Nanobody side chains at the surface of holo-[acyl-carrier-protein] synthase

This largely helical site on bacterial holo-[acyl-carrier-protein] synthase mixes aromatic rings with charged side chains. A binder has to cover the rings without stripping water from the charges and leaving them unpaired. Here a nanobody is varied, and each candidate is made from the running best and compared with it. All structures and changes in binding are computed rather than measured.

Target sequence: MIVGLGIDLVEIERIRRAMKNPRFVYRILTDSERALCTTPARVAGRWAAKEAVYKAVGLPLCWHDIEILQDHLGAPRVQIHSHQYDGKRLRLQVSITHERSHAAAVATLERVVMQVPTVS

Starting nanobody: QLQLQESGPGLVKPSETLSLTCTVSGGSILDDDDEWGWIRQPPGKGLEWIGVIISEEMARYNPSLENRVTISVDTSKNQFSLKLSSVTAADTAVYYCARDGLLFGRFDHRGQGTLVTVSS

Computed backbone of the complex, before any changes:
């Protein structure tokens, strides 16, 4: 059952200008994310993804509480680093896209229905 | 000594735009790791965060207000502003500018606060 949804759109040029202050990238990205995101387009994608995740989850998450890395196929893999987030009962997915001028992301939060073991 | 002071009209008509400015002295906006932004307290209710500055170009907003709010920064004047459009009586509140080391629960320095009333 989907219990949260978020979307965000950001102009890549605004991100490029923000990146002129080096504190910006360190403020929004973890060390591991910075290794993956060296261009304004990739940084904009992570910004949009973290905003989308923030809206979908509805917890007071800081920037580094939301970490978006890649699996071995290059697909985004999101982790939430917060004691308030019940990752055992929730599934969070994110999709990121961009074109020349904008990056966009969507996030879905789903409550996982666990199959209760039955012993008879 | 860090000081924050709100300024702007105390009375705003319904459907118009609420506009406030925060002047910071004894500190520099965006030159440290602290977060700067706006909060409000409606009569008889708790504090509600409005938005936080991330860079000269970027802010994070409370999703409930995102469609109506803009925060702008003028680092040359060491000021930042709030514009909240299409106001109603529900927007009547004491508005504070603040410095918060993390969003959402820590406001270690804030201004005196200014009451803005939305009324005909």
């Amino acid at each position: 059952m989907i219990v949260g949804l978020g979307i965000d759109l950001v102009e890549i040029e605004r991100i490029r200008r923000a990146m002129k202050n080096p504190r910006f990238v360190y403020r929004i990205l973890t060390d591991s994310e910075r290794a993956l995101c060296t261009t304004p387009a990739r940084v904009a994608g992570r910004w949009a993804a973290k905003e989308a995740v923030y809206k979908a989850v509805g917890l007071p998450l800081c920037w580094h509480d939301i970490e978006i890395l890649q699996d071995h196929l290059g697909a985004p893999r999101v982790q939430i680093h917060s004691h308030q987030y019940d990752g055992k009962r929730l599934r969070l997915q994110v999709s990121i896209t961009h074109e020349r001028s904008h990056a966009a992301a969507v996030a879905t939060l789903e409550r996982v229905v666990m199959q209760v073991p039955t012993v008879s | 000594q860090l000081q924050l002071q709100e300024s702007g009209p105390g009375l705003v008509k319904p459907s118009e735009t609420l506009s406030l400015t925060c002047t910071v002295s004894g500190g520099s906006i965006l030159d440290d790791d602290d977060e700067w932004g706006w909060i409000r307290q409606p009569p008889g209710k708790g504090l509600e965060w409005i938005g936080v500055i991330i860079s000269e170009e970027m802010a994070r907003y409370n999703p409930s207000l995102e469609n109506r709010v803009t925060i702008s920064v003028d680092t040359s004047k060491n000021q930042f502003s709030l514009k909240l459009s299409s106001v109603t009586a529900a927007d009547t509140a004491v508005y504070y500018c603040a410095r918060d080391g993390l969003l959402f629960g820590r406001f270690d320095h804030r201004g005196q606060g200014t009451l803005v009333t939305v009324s005909s």

Residues are numbered sequentially along each chain, with no antibody numbering scheme.

What's the verdict on valine in place of the binder's Glu57 and threonine in place of Arg60, both in CDR2? Very unfavourable, with far weaker predicted binding. Glu57 forms a salt bridge with target Arg17, while Arg60 pairs with target Glu51 and lies against Tyr54 and Trp63. Neither replacement is charged, and the candidate cannot be placed reliably on the target. The starting design stays.

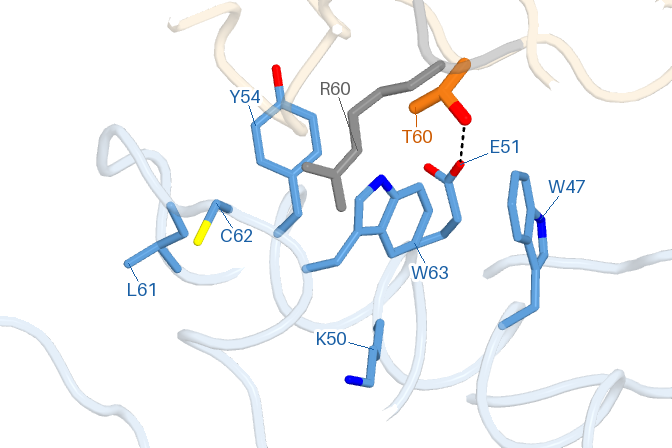
Threonine in place of Arg60 near target Glu51, Tyr54 and Trp63, with the old side chain gray, the new one orange and target residues blue. Here and below, any dashes link polar atoms that lie close in one sampled model; the description keeps to bonds found in a majority of the models.

With tyrosine in place of Asp32, proline in place of Gly101 and arginine in place of Phe104, would the binder hold on more firmly? Yes, it is predicted to, and this becomes the running best. In CDR1, Tyr32 trades a backbone hydrogen bond to target Arg27 for packing against Asn21, Arg23 and Phe24. In CDR3, Phe104's contacts with target Tyr54 and Pro60 go, and neither new residue finds a steady partner. No single mutation can take the credit.

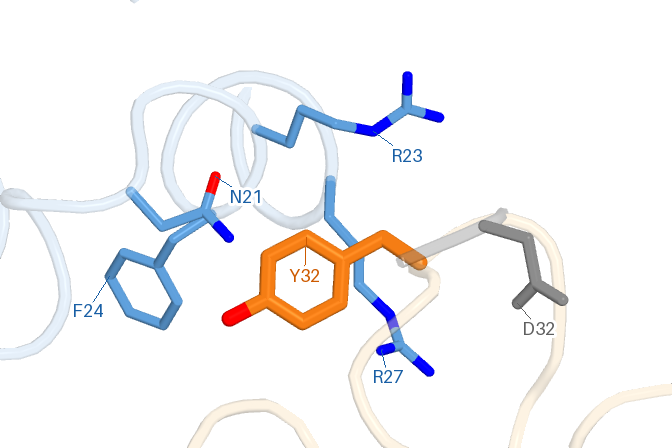
Tyrosine in place of Asp32, beside target Asn21, Arg23, Phe24 and Arg27.

Is binding unchanged with tyrosine in place of Asp33, aspartate in place of Glu35 and leucine in place of Met58? No, predicted binding goes down. In CDR1, Tyr33 rests on target Arg23 and Asp35 keeps the salt bridge to Arg27. In CDR2, Leu58 still meets target Phe24 and Trp47 but loses Arg14 and Ile15, while binder Ile54 and Glu57 lose backbone hydrogen bonds. Branched leucine may fit less well than flexible methionine, though its effect is not isolated.

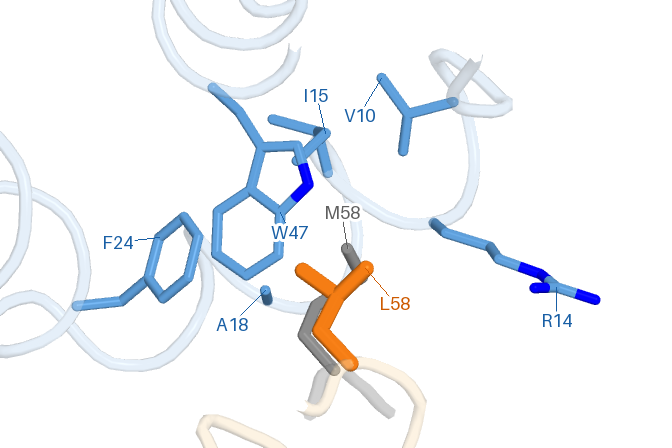
Leucine in place of Met58, among target Arg14, Ile15, Phe24 and Trp47.

Are lysines in place of both Ala59 and Arg60 favourable or unfavourable? Strongly unfavourable in the prediction, with no dependable bound structure. Ala59 only grazes target Trp47, whereas Arg60 engages both Glu51 and the backbone of Leu61 on the target. Lysine keeps the charge but may not span those partners, and the added bulk and charge at 59 could also interfere.

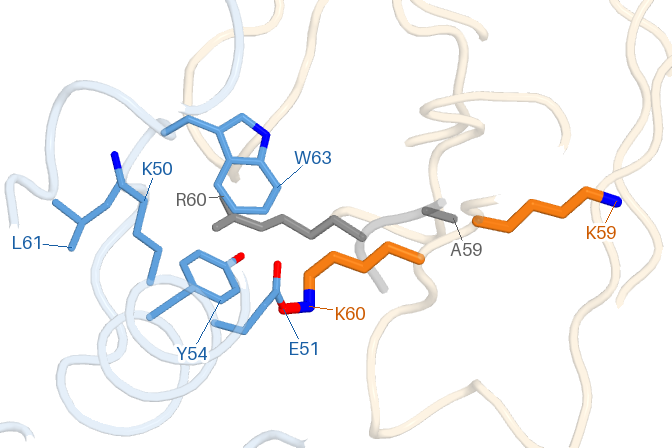
Lysines in place of Ala59 and Arg60, near target Glu51, Tyr54, Leu61 and Trp63.

How does the binder fare with isoleucine in place of Met58 and threonine in place of Arg60? Its computed binding is far weaker. Two long side chains that reach the target's aromatic rings give way to shorter ones that branch near the backbone. Lost reach is a plausible cause, but the modelled complex is too uncertain to show new contacts.

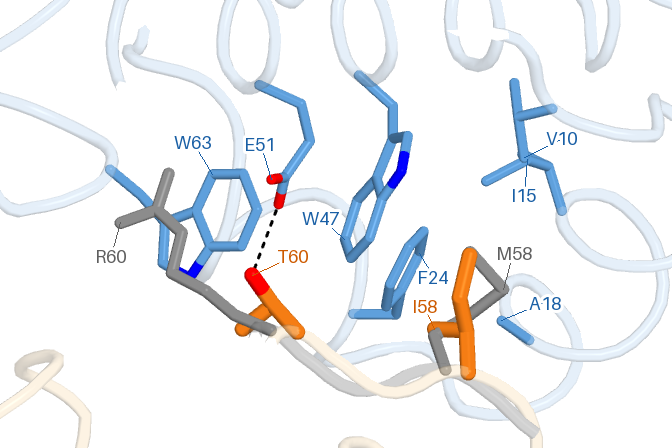
Isoleucine in place of Met58 and threonine in place of Arg60, with target Phe24, Trp47, Glu51 and Trp63.

Would tyrosine in place of Arg104 give a firmer hold? No, the expected hold is less firm. This CDR3 arginine has no steady partner in the running best, while tyrosine settles against target Cys62. The added contact does not explain the decline.

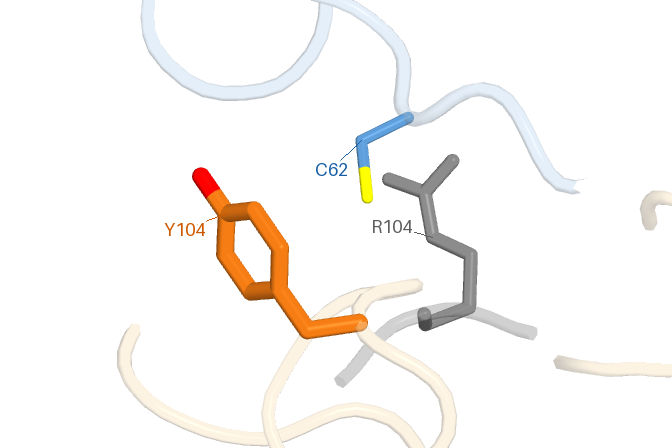
Tyrosine in place of Arg104 by target Cys62, with the old binder laid onto the new pose.

Does binding stay the same with threonine in place of Ser55, valine in place of Met58 and isoleucine in place of Arg60? No, it is predicted to fall sharply. Ser55 and Met58 both touch target Phe24, and Arg60 pairs with target Glu51. The branched replacements remove a charge and may distort CDR2, though no trustworthy bound arrangement emerges to confirm this.

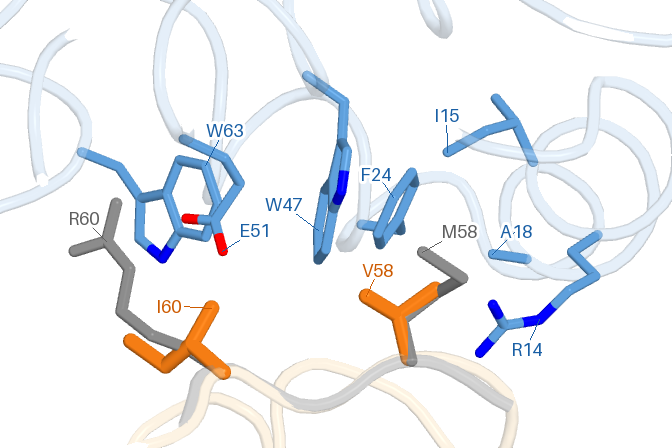
Isoleucine in place of Arg60 and valine in place of Met58, laid onto the earlier design's pose near target Phe24, Trp47, Glu51 and Trp63.

Does serine in place of Arg60 help or hurt? It hurts predicted binding. Serine hydrogen-bonds to target Glu51 but gives up the salt bridge, the contacts with Tyr54 and Trp63, and the bond to Leu61. The binder's Arg104 now engages target Glu51 and Tyr54, and its Leu103 meets Cys62, apparently without making up the loss.

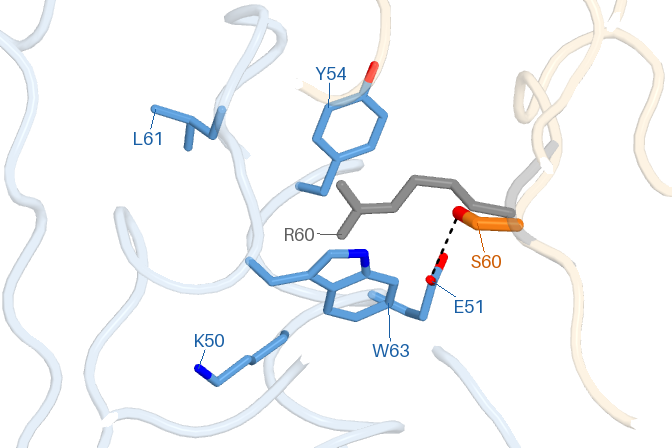
Serine in place of Arg60, with target Glu51, Tyr54, Leu61 and Trp63.

What's the verdict on valine in place of Glu57 alone? Very unfavourable: modelled binding is far weaker, and the binder has no convincing position. Glu57 lies along target Arg17, pairs with its charge and makes a backbone hydrogen bond to Arg14. Short, nonpolar valine probably cannot satisfy this basic patch.

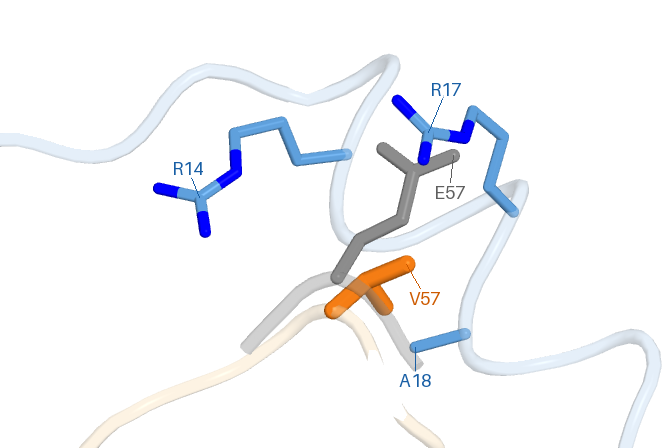
Valine in place of Glu57, beside target Arg14, Arg17 and Ala18.

Would the binder grip more firmly with serine in place of Tyr32? Yes, by prediction, and serine joins the running best. The ring's packing against target Asn21, Arg23 and Phe24 disappears, and the backbone hydrogen bond to Arg27 returns. Aspartate makes that bond too, so a smaller side chain may let the CDR1 backbone approach.

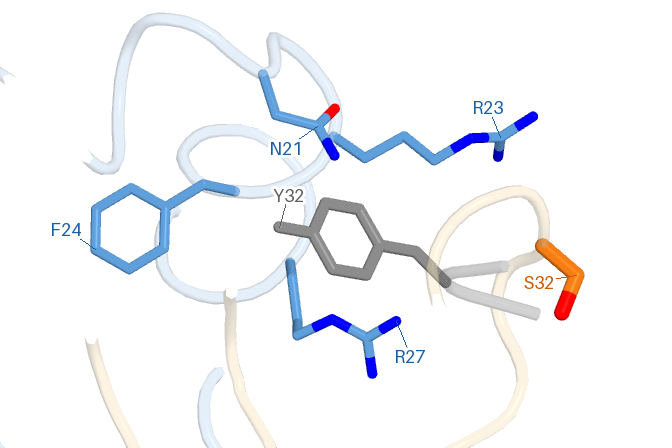
Serine in place of Tyr32, beside target Asn21, Arg23, Phe24 and Arg27.

Do leucine in place of Ser55 and threonine in place of Arg60 leave binding unchanged? No, computed binding drops steeply. Ser55 only brushes target Ala18 and Phe24, where leucine might be crowded, and threonine cannot reproduce arginine's salt bridge to target Glu51. Without a reliable complex, both explanations remain inferences.

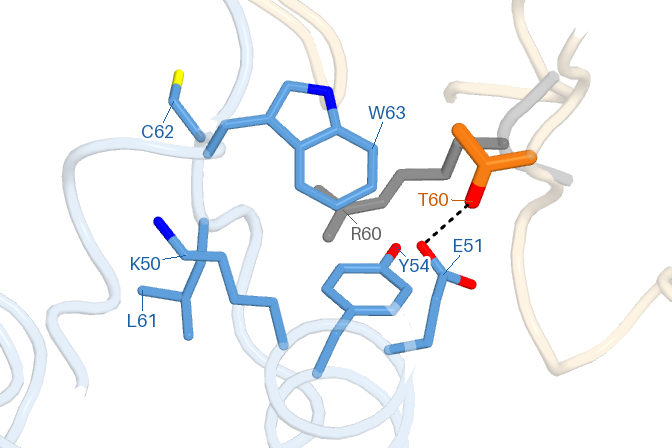
Threonine in place of Arg60, near target Glu51, Tyr54, Leu61 and Trp63.

Is isoleucine in place of Leu30, with glycine in place of Asp100, favourable or unfavourable? Favourable for predicted binding, and both are carried forward. Position 30 in CDR1 skims target Asn21 and Arg23 before and after, while position 100 in CDR3 has no lasting contact either way. These contacts do not explain the gain, which might come from loop shape or charge.

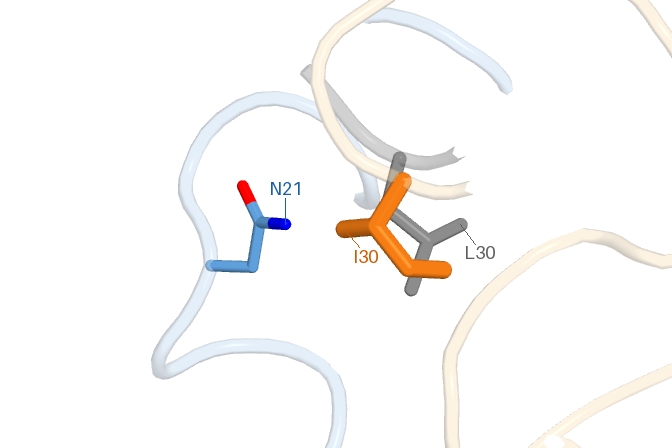
Isoleucine in place of Leu30, next to target Asn21.

What comes of glutamine in place of Ile54 together with valine in place of Glu57? Far weaker predicted binding, with no credible placement on the target. Ile54 in CDR2 nestles among target Phe24, Arg27, Trp47 and Trp63, a largely aromatic setting that probably suits a polar amide poorly. Valine at 57 is very damaging alone, however, so glutamine's share is unknown.

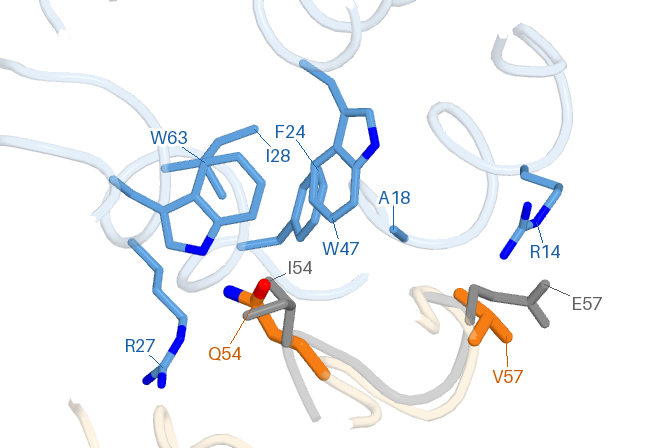
Glutamine in place of Ile54 and valine in place of Glu57, with target Arg14, Phe24, Arg27, Trp47 and Trp63.

Would methionine in place of Ala59 tighten the hold? No, the modelled hold is about as firm as before, and alanine stays. Both residues make only glancing contact with target Trp47, so the extra length seems to add nothing to the interface.

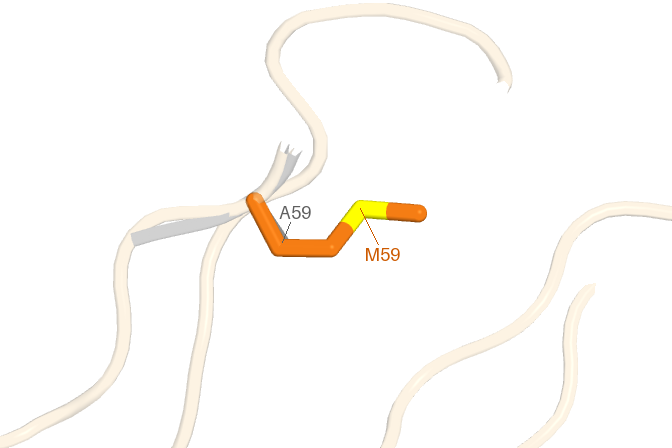
Methionine in place of Ala59, with no target residue close enough to be drawn.

Is binding unaffected by serine in place of Asp33, tryptophan in place of Tyr61 and lysine in place of Arg104? No, predicted binding goes down a long way. Ser33 loses the salt bridge that Asp33 makes to target Arg23, and Trp61 in CDR2 loses a faint contact with target Tyr54. Arg104 by now touches target Cys62 and pairs with Asp65; lysine keeps both and adds a hydrogen bond to the backbone of Pro60. That points towards position 33 or 61, without proving either.

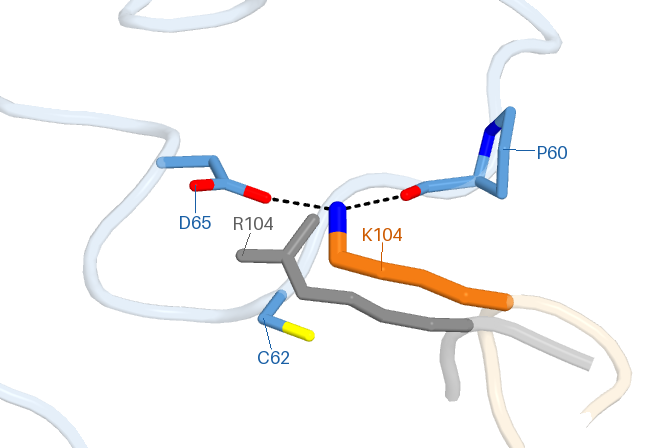
Lysine in place of Arg104, with target Pro60, Cys62 and Asp65.

Is leucine in place of Asp31 good or bad for binding? Neither; the prediction looks neutral, and aspartate stays. This CDR1 position bonds to target Arg23 through its backbone, which leucine does too. The binder's Ser55 loses contact with target Phe24 at no evident cost.

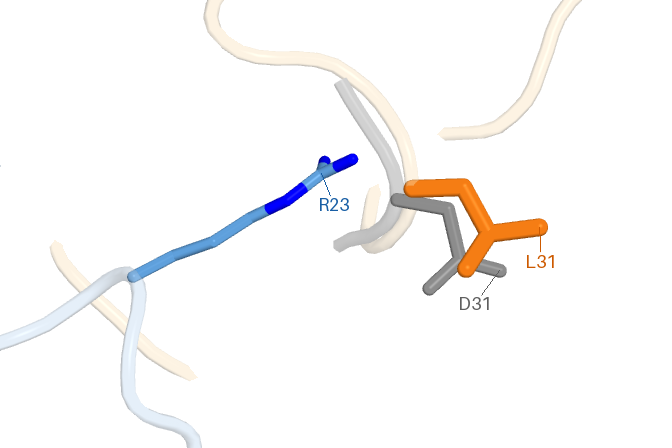
Leucine in place of Asp31, beside target Arg23.

The best design overall carries Ile30, Ser32, Gly100, Pro101 and Arg104. Its predicted binding is far better than that of the starting nanobody, and its interface is modelled with confidence.

Final sequence: QLQLQESGPGLVKPSETLSLTCTVSGGSIIDSDDEWGWIRQPPGKGLEWIGVIISEEMARYNPSLENRVTISVDTSKNQFSLKLSSVTAADTAVYYCARGPLLRGRFDHRGQGTLVTVSS

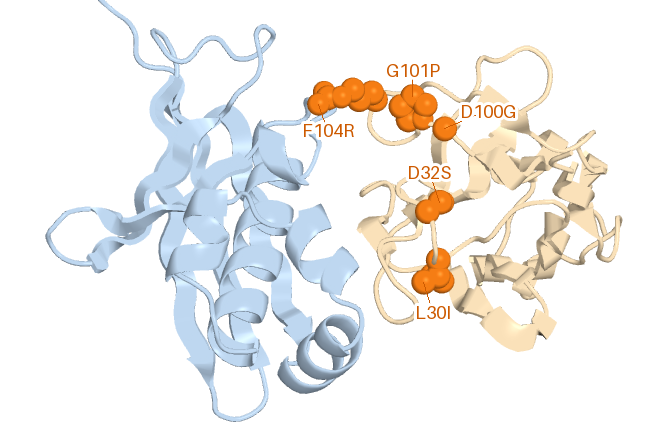
The whole final complex, with the target pale blue, the binder pale orange and side chains that differ from the start as orange spheres.

The predictions favour a binder centred on CDR2. Glutamate at 57 meets target Arg17, and arginine at 60 pairs with target Glu51 while covering Tyr54 and Trp63; single mutations support both choices. Hydrophobic Ile54 and Met58 cover target Phe24 and Trp47, though their case rests on contacts and combined mutations. From the framework, Trp49 and Pro63 rest on target Tyr54, and Glu66 pairs with target Lys55 despite lying near Asp8, but none of these is varied.

Around this core, the predictions favour serine over tyrosine at 32 and arginine over tyrosine at 104, and, less certainly, aspartate at 33 opposite target Arg23. Leucine at 31 and methionine at 59 are tolerated without benefit. What to avoid is a short, uncharged residue at 57 or 60, along with the assumption that more aromatic packing must improve predicted binding.